# Substitutions in a minibinder against the Metschnikowia RMI1 OB-fold protein

The target was the RecQ mediated genome instability protein 1 OB-fold domain-containing protein from Metschnikowia.

Target sequence: MNQEKSADVASGITQYFGLPEAELKEPLVCHVMQILNISESKEKALEEWRYYQNPNTAPFERMEHVYRPIIYGIDLETPEPEQKARSVKATYKLLLRDCFGNYFYAIELEELPFLRPGTNTTKTPLPIPLGGCITLGKGTLIADGFVLMKKHLCTYQEPDPFSELTKSLNENLVGKNIEMIEHLLNDLK

Starting binder sequence: MSIKEEVIEELREQLEEAAEDYLDENDSEEEREELEEIIDEVVEAAEEIFSEVDDLDASEEDLFQEIKGVILKMIAYYNSGEFLVQFYKRIRK

Here is the predicted structure of the unmutated complex.
């Protein structure tokens, strides 16, 4: 009974932030809270998001798989061949929240296939809806407080469309992303 | 010339080499001006960090460790994209 370690367990990802480099020692489940394409200029991104703010495409978008991914069955799950390579050498920064409530940034060190779906069901510049789960595998690199994501160490589960988290994160998605990018542009200036 | 100045020169040289490889690999000469701007910004950020650490008795290795942190912050907060991720992978070792 001399094992008092239960009280000393560091919470989630923050136990790795005291080192310039570390590797995750066991899998960690996280929710995707934000997604930013960091390979395009913030000015260009803002123009794109403002285009979606027009009522004809984005502000009333209901993400079909958020409501009923099963409604579209096999046809929607079949990869679309048109996912465009010229969609770019996109590199994503994610804001993640671990199961202990810690928020942190994760950067793609390698392209993650689940961030490049064949069909963009959000019908916005986001590649996937928010609120899904990423499991960061053992060996995931953590440097200077940033998680560095590698393809073979990440697995993804689509969000539960009925969870309050998913509903909240995807509510007014266009408006929230415009606000976020405007804030980032302010900080750069 | 101080070791900070030597590391800055090495940093710029490595950034320029990585930029040429990136432009060739992506067949995208049109991105050259953007990469040149990014390189200048990285070097300026590194110089700023080095000026704040006056008693950095540290080796070249310690200074490059600071640079790795600068690169990650640039990736997180700037218009810097895949080029800086590729560069970070190049210098991690």
């Amino acid at each position: 009974m001399n094992q008092e370690k239960s009280a000393d367990v560091a919470s989630g990802i923050t136990q790795y932030f005291g080192l310039p480099e570390a590797e995750l020692k066991e899998p960690l489940v996280c929710h995707v809270m934000q997604i930013l394409n960091i390979s395009e200029s913030k000015e260009k991104a803002l123009e794109e998001w403002r285009y979606y703010q027009n009522p004809n495409t984005a502000p009333f978008e209901r993400m079909e798989h958020v409501y009923r991914p099963i409604i579209y069955g096999i046809d929607l799950e079949t990869p679309e061949p048109e996912q465009k390579a010229r969609s770019v050498k996109a590199t994503y920064k994610l804001l993640l929240r671990d199961c202990f409530g810690n928020y942190f940034y994760a950067i793609e060190l390698e392209e993650l296939p689940f961030l490049r779906p064949g069909t963009n069901t959000t019908k916005t510049p986001l590649p996937i809806p928010l609120g899904g789960c990423i499991t960061l595998g053992k060996g995931t690199l953590i440097a200077d407080g940033f998680v560095l994501m590698k393809k073979h160490l990440c697995t993804y589960q689509e969000p539960d469309p009925f969870s309050e988290l998913t509903k909240s994160l995807n509510e007014n998605l266009v408006g929230k992303n415009i606000e976020m990018i405007e804030h980032l542009l302010n900080d750069l200036k | 010339m101080s070791i900070k100045e030597e590391v800055i020169e090495e940093l710029r040289e490595q950034l320029e080499e990585a930029a040429e490889d990136y432009l060739d690999e992506n067949d995208s000469e049109e991105e050259r001006e953007e990469l040149e701007e990014i390189i200048d910004e990285v070097v300026e950020a590194a110089e700023e960090i080095f000026s704040e650490v006056d008693d950095l008795d540290a080796s070249e290795e310690d200074l490059f460790q600071e640079i790795k942190g600068v690169i990650l912050k640039m990736i997180a907060y700037y218009n810097s994209g895949e080029f800086l991720v590729q560069f970070y992978k190049r210098i991690r070792k």

All structures and outcomes described here were computed, and none was confirmed by experiment.

## Candidate 1

The N26->E + A76->W + R92->H substitutions reduced predicted affinity, and the starting design remained the baseline. Binder N26 had hydrogen-bonded to target K89, whereas E26 held no contact. In helix 3, W76 lay against target K93 and Y105 but lost alanine's backbone hydrogen bond to K93 and its packing on F146, perhaps through excess bulk. In helix 4, H92 reduced a salt bridge with target E21 to a hydrogen bond, although binder K68 gained a bridge to that glutamate.

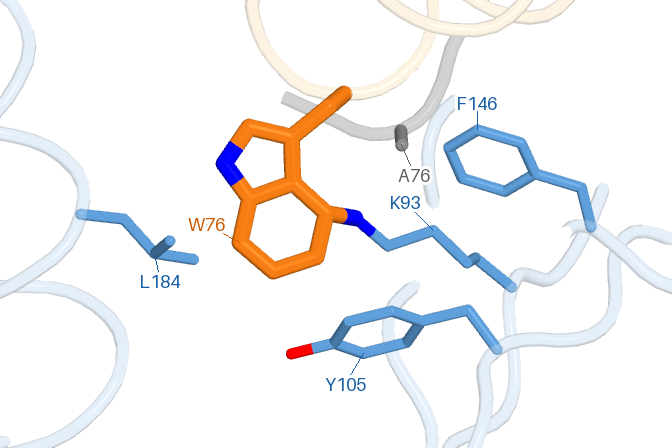
A76->W beside target K93, Y105, F146 and L184, with the old side chain gray, the new one orange and target residues blue. In every panel, a dashed line is a polar contact in that particular model; the description keeps to bonds found in a majority of the models.

## Candidate 2

Per the model, binding after Y78->S + N79->D + E82->R moved upward, and this design became the baseline. In the loop following helix 3, S78 gave up tyrosine's packing on target L188. D79 replaced glancing contacts with packing on target S41 and a salt bridge to K42, despite the like charge of E43 nearby. R82 packed against target S39 and K89 and hydrogen-bonded to the K89 backbone. These new interactions plausibly outweighed the lost aromatic contact.

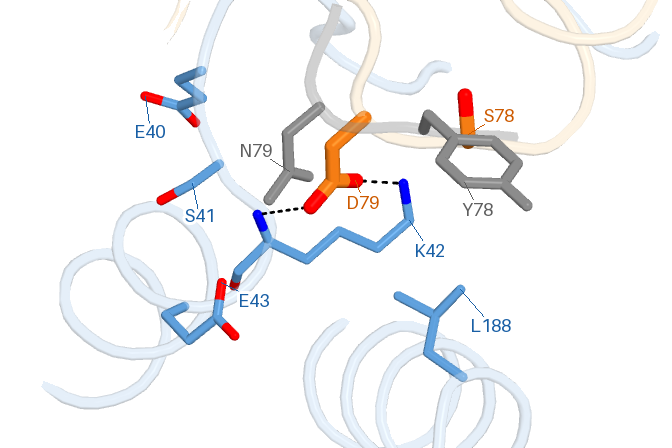
N79->D and Y78->S with target E40, S41, K42, E43 and L188.

## Candidate 3

The predicted effect of E31->Y + K89->T + R92->Q was weaker target engagement, so the baseline stood. Y31 in helix 2 found a contact with target V88. However, the short T89 only grazed target L109, where lysine had both packed and hydrogen-bonded to the backbone. Neutral Q92 hydrogen-bonded to target E21 but lost the salt bridge and packing on L141. Binder K68 again paired with target E21, apparently without making up the deficit.

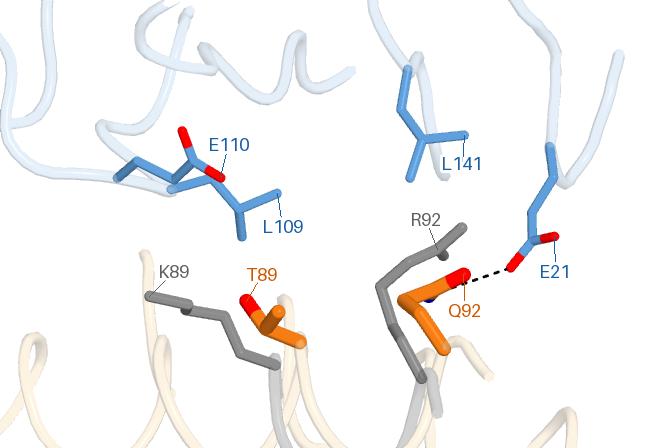
R92->Q and K89->T with target E21, L109, E110 and L141.

## Candidate 4

For N26->D + K68->R + Y77->D, the computed verdict was a gain, and all three were carried forward. R68 in helix 3 formed a salt bridge with target E21, which lysine had only brushed in the baseline, possibly because arginine reaches further. D77 surrendered packing on target F146 and lay loosely near K42, while D26 made no lasting contact. Binder D79 also gained packing on target E40. The new bridge was a plausible contributor, but was not tested alone.

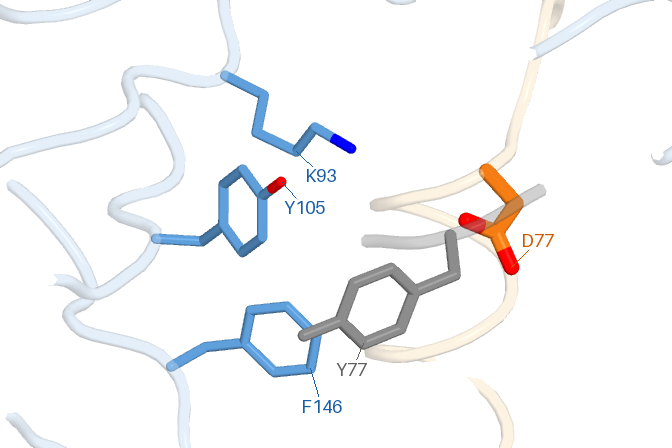
Y77->D with target K93, Y105 and F146.

## Candidate 5

What D77->A + S78->A + V85->A did was sharply reduce predicted binding, and the baseline was kept. A78 packed on target I38 but lacked the backbone hydrogen bond to K42 seen with serine, and binder D79 lost its packing on target E40. In helix 4, A85 scarcely reached target L109, which valine had packed against. Position 77 stayed marginal to target K42. A shifted loop and thinner hydrophobic packing may both have contributed.

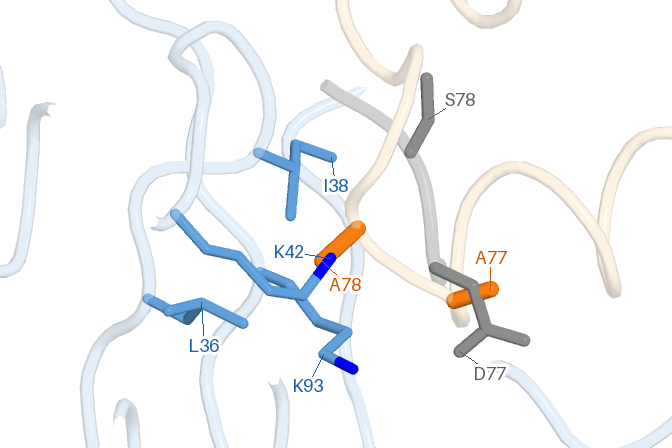
S78->A and D77->A with target L36, I38, K42 and K93.

## Candidate 6

As a variant of the baseline, A76->G + S80->E + Y88->F was a weaker predicted binder and was set aside. G76 lost the backbone hydrogen bond to target K93 and the packing on F146. F88 preserved packing on target L109 and L148, and position 80 remained peripheral to I38. Binder R82 gained packing, but the R68 and D79 salt bridges disappeared. Glycine may have loosened the end of helix 3; with candidate 1, this suggested that alanine fitted better than a larger or smaller residue.

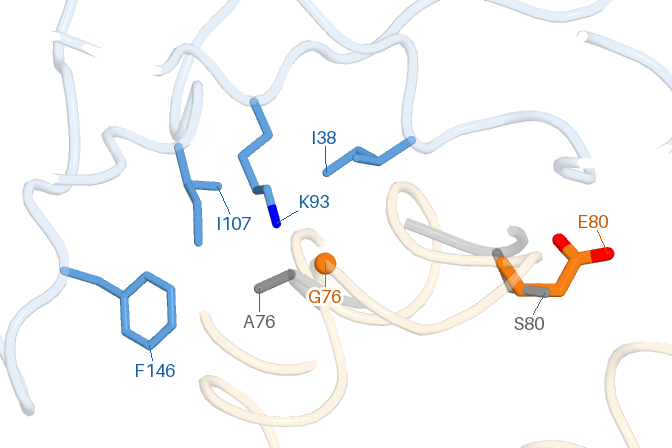
A76->G and S80->E with target I38, K93, I107 and F146.

## Candidate 7

The Q65->N + R82->E + K89->E substitutions lowered predicted affinity and were not retained. E82 lost arginine's packing on target K89, and N65 lost faint contacts with target P20 and E21. Binder E89 still packed on target L109 and gained a salt bridge to K150, but binder R92 now lay near that same positive charge. The R68 bridge and Y88 packing on target L109 also vanished, so one new ion pair seemingly did not offset the wider losses.

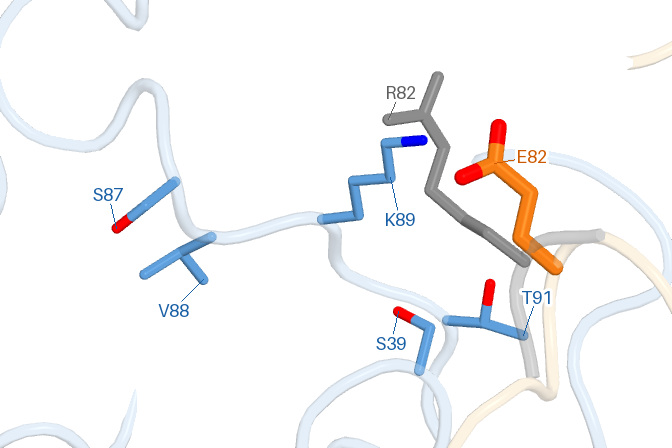
R82->E with target S39, S87, V88, K89 and T91.

## Candidate 8

Modelled binding after R68->K + K73->R + R82->E moved downward, leaving the baseline in place. K68 kept the positive charge but not the salt bridge with target E21, and position 73 remained at the edge of target F146. E82 again failed to pack on target K89, despite their opposite charges, which suggested that arginine's length mattered there. Binder S78 also lost its backbone hydrogen bond to target K42.

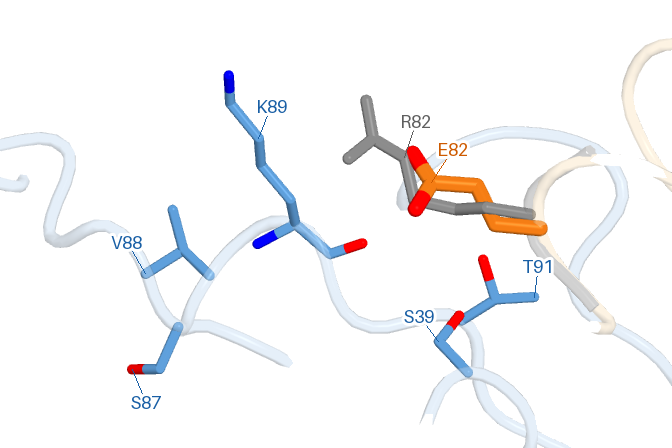
R82->E with target S39, S87, V88, K89 and T91.

## Candidate 9

The computed effect of R68->I + D79->S + Y88->R was greatly reduced engagement, and the baseline stood. The complex could not be placed reliably, so only the former contacts were informative. The substitutions removed the charges that paired with target E21 and K42, and put a charged side chain where tyrosine had covered target L109 and L148. Any of these changes could have been responsible.

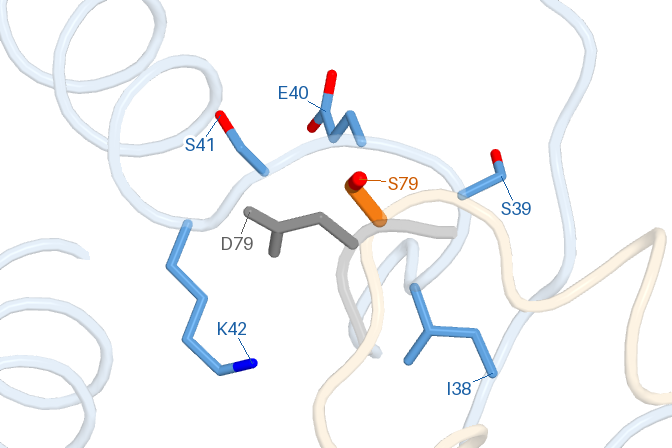
D79->S with target I38, S39, E40, S41 and K42.

## Candidate 10

For E30->R + R68->L + L72->I, the predicted verdict was a loss, and none was kept. Uncharged L68 could not form the salt bridge with target E21. In helix 3, the β-branched I72 kept target F146 but exchanged A143 and D144 for L148. Position 30 made no steady contact either way. Binder R82 gained packing on target S39, while S78 and D79 each lost a contact, suggesting a subtly altered fit.

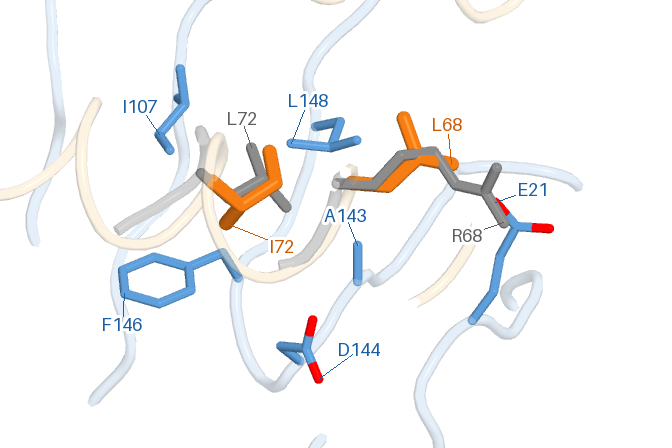
L72->I and R68->L with target E21, I107, A143, D144, F146 and L148.

## Candidate 11

What Q65->Y + K73->H + S80->H did was boost predicted binding, giving a new baseline. H73 packed on target F146, a ring-to-ring contact that lysine could not offer. H80 formed a main-chain hydrogen bond with target I38; since this involved only backbone atoms, histidine may have acted through loop shape. Y65 stayed in slight contact with target P20 and E21. The separate contributions were not resolved.

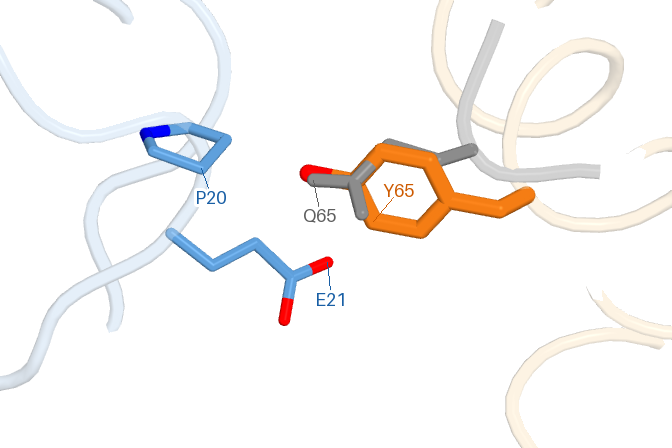
Q65->Y with target P20 and E21.

## Candidate 12

As a variant of the baseline, D27->S + F50->V + K89->L was predicted to bind about equally well and was not adopted. Binder positions 27 and 50 had no persistent target contact before or after. L89 lost the hydrogen bond to the target L109 backbone but preserved packing on that residue, and binder Y65 gained packing on target P20. The hydrogen bond therefore appeared dispensable in this combination.

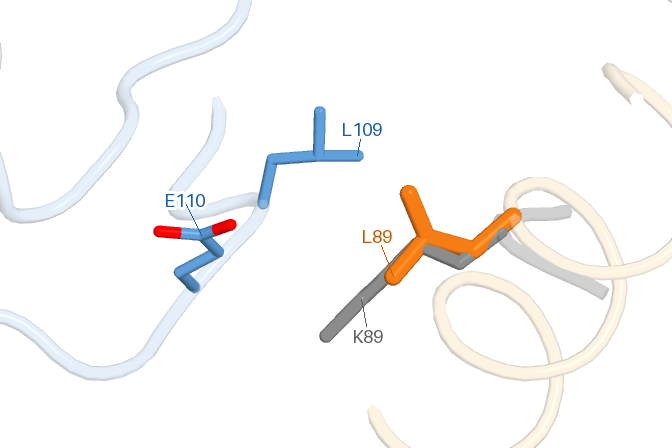
K89->L with target L109 and E110.

## Candidate 13

The D21->E + I67->V + R90->L substitutions were roughly neutral for predicted affinity, and the baseline was unchanged. These binder positions, in helices 1, 3 and 4, held no steady target contact with either side chain, which probably explained the tolerance. Binder R82 gained a backbone hydrogen bond to target S39 without evident benefit.

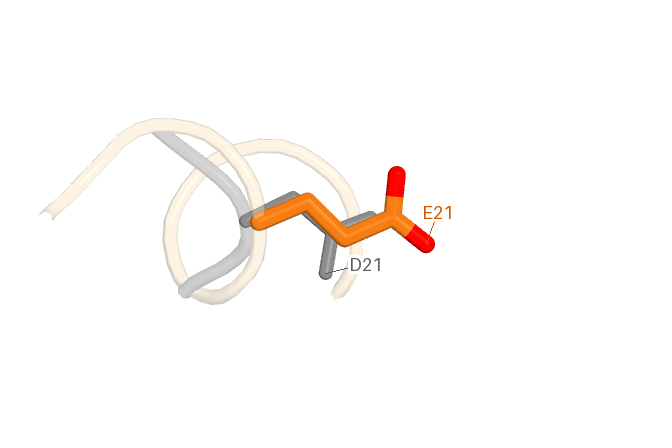
D21->E, with no target residue close enough to be drawn.

## Candidate 14

Per the model, binding after Y65->A + D79->Q + G81->K moved steeply downward, and the baseline was retained. Q79 still packed on target E40 and S41 but lost the K42 salt bridge and the main-chain hydrogen bond to E40. Relief of the like-charge contact with target E43 did not rescue it. At the start of helix 4, K81 lost glycine's main-chain bond to target I38, possibly because a side chain hindered close approach. A65 gave up only faint contacts.

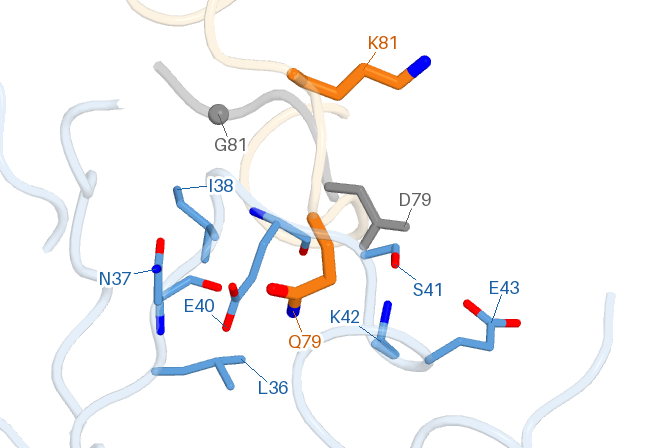
D79->Q and G81->K with target L36, N37, I38, E40, S41, K42 and E43.

## Candidate 15

The predicted effect of E31->D + L72->K + R92->A was far weaker engagement, so the baseline stood. No dependable binding arrangement emerged. Binder L72 had packed on target A143 and F146, a nonpolar surface likely to suit lysine poorly, and A92 could not replace arginine's salt bridge with target E21. Binder E31 had made no steady contact, making it the least likely cause.

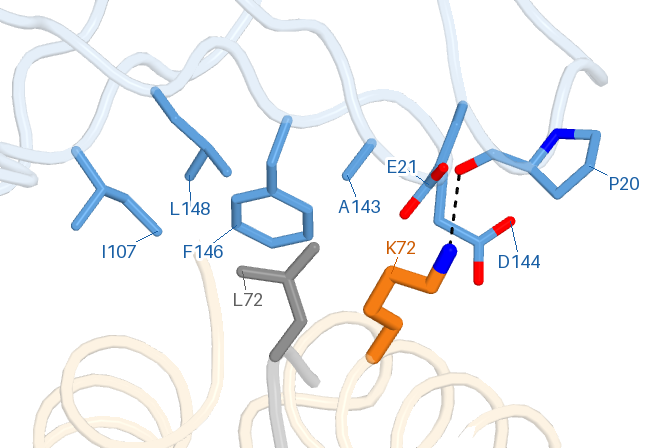
L72->K with target P20, E21, I107, A143, D144, F146 and L148.

## Candidate 16

For D24->S + V85->L + Y88->I, the computed verdict was a large loss, and the baseline was kept. L85 added target I107 to its L109 contact, but I88 lost the aromatic packing on both L109 and L148. Position 24 stayed out of contact. Binder Y65, R68 and R82 gained contacts, while D79 and H80 lost their main-chain bonds to target E40 and I38. Repacking of helix 4 may have displaced the adjoining loop.

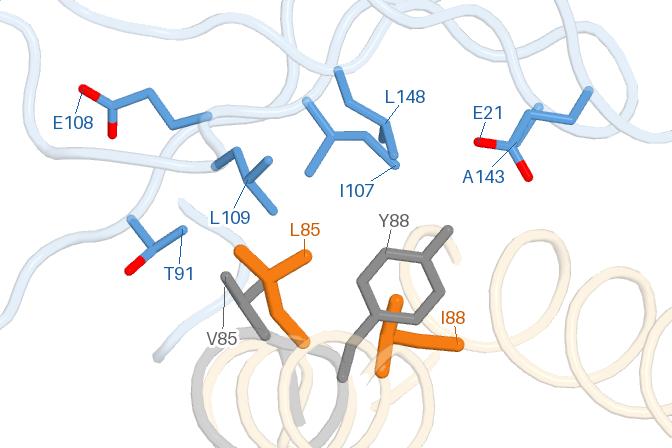
V85->L and Y88->I with target E21, T91, I107, E108, L109, A143 and L148.

## Final design

Candidate 11 was the best overall and was predicted to bind far better than the starting design, with a confidently modelled interface. It carried N26->D + Q65->Y + K68->R + K73->H + Y77->D + Y78->S + N79->D + S80->H + E82->R.

Final binder sequence: MSIKEEVIEELREQLEEAAEDYLDEDDSEEEREELEEIIDEVVEAAEEIFSEVDDLDASEEDLFYEIRGVILHMIADSDHGRFLVQFYKRIRK

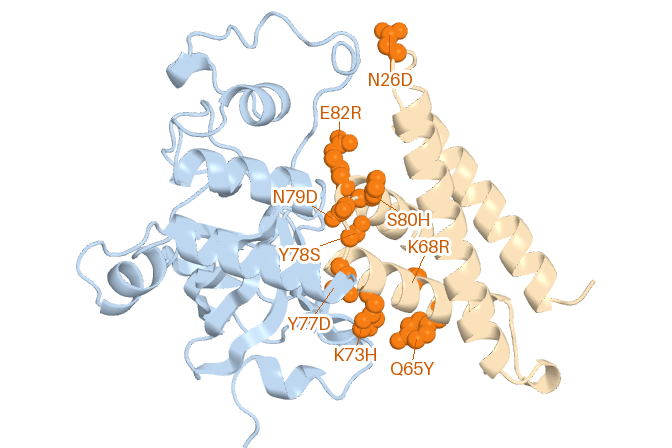
The final complex, with the target pale blue, the binder pale orange and side chains that differ from the start as orange spheres.

## What the predictions favored

Because substitutions were always combined, these preferences were inferences. The predictions favored close packing by helices 3 and 4: binder L72, H73 and a small A76 against target F146, I75 against I107, and medium-sized V85 and aromatic Y88 against L109, with Y88 also covering L148. Binder position 89 accepted lysine or leucine on target L109.

Around this patch, they favored arginines at binder positions 68 and 92 for target E21, aspartate at 79 for target K42, and a long arginine at 82 against target K89. Binder S78, D79, H80 and G81 supplied backbone hydrogen bonds along target I38 to K42.

The predictions disfavored designs that put charge at binder positions 72 or 88, removed the ring at 88, resized 76 or 85, added bulk at 81, reversed the charge at 82, or neutralized 68, 79 or 92.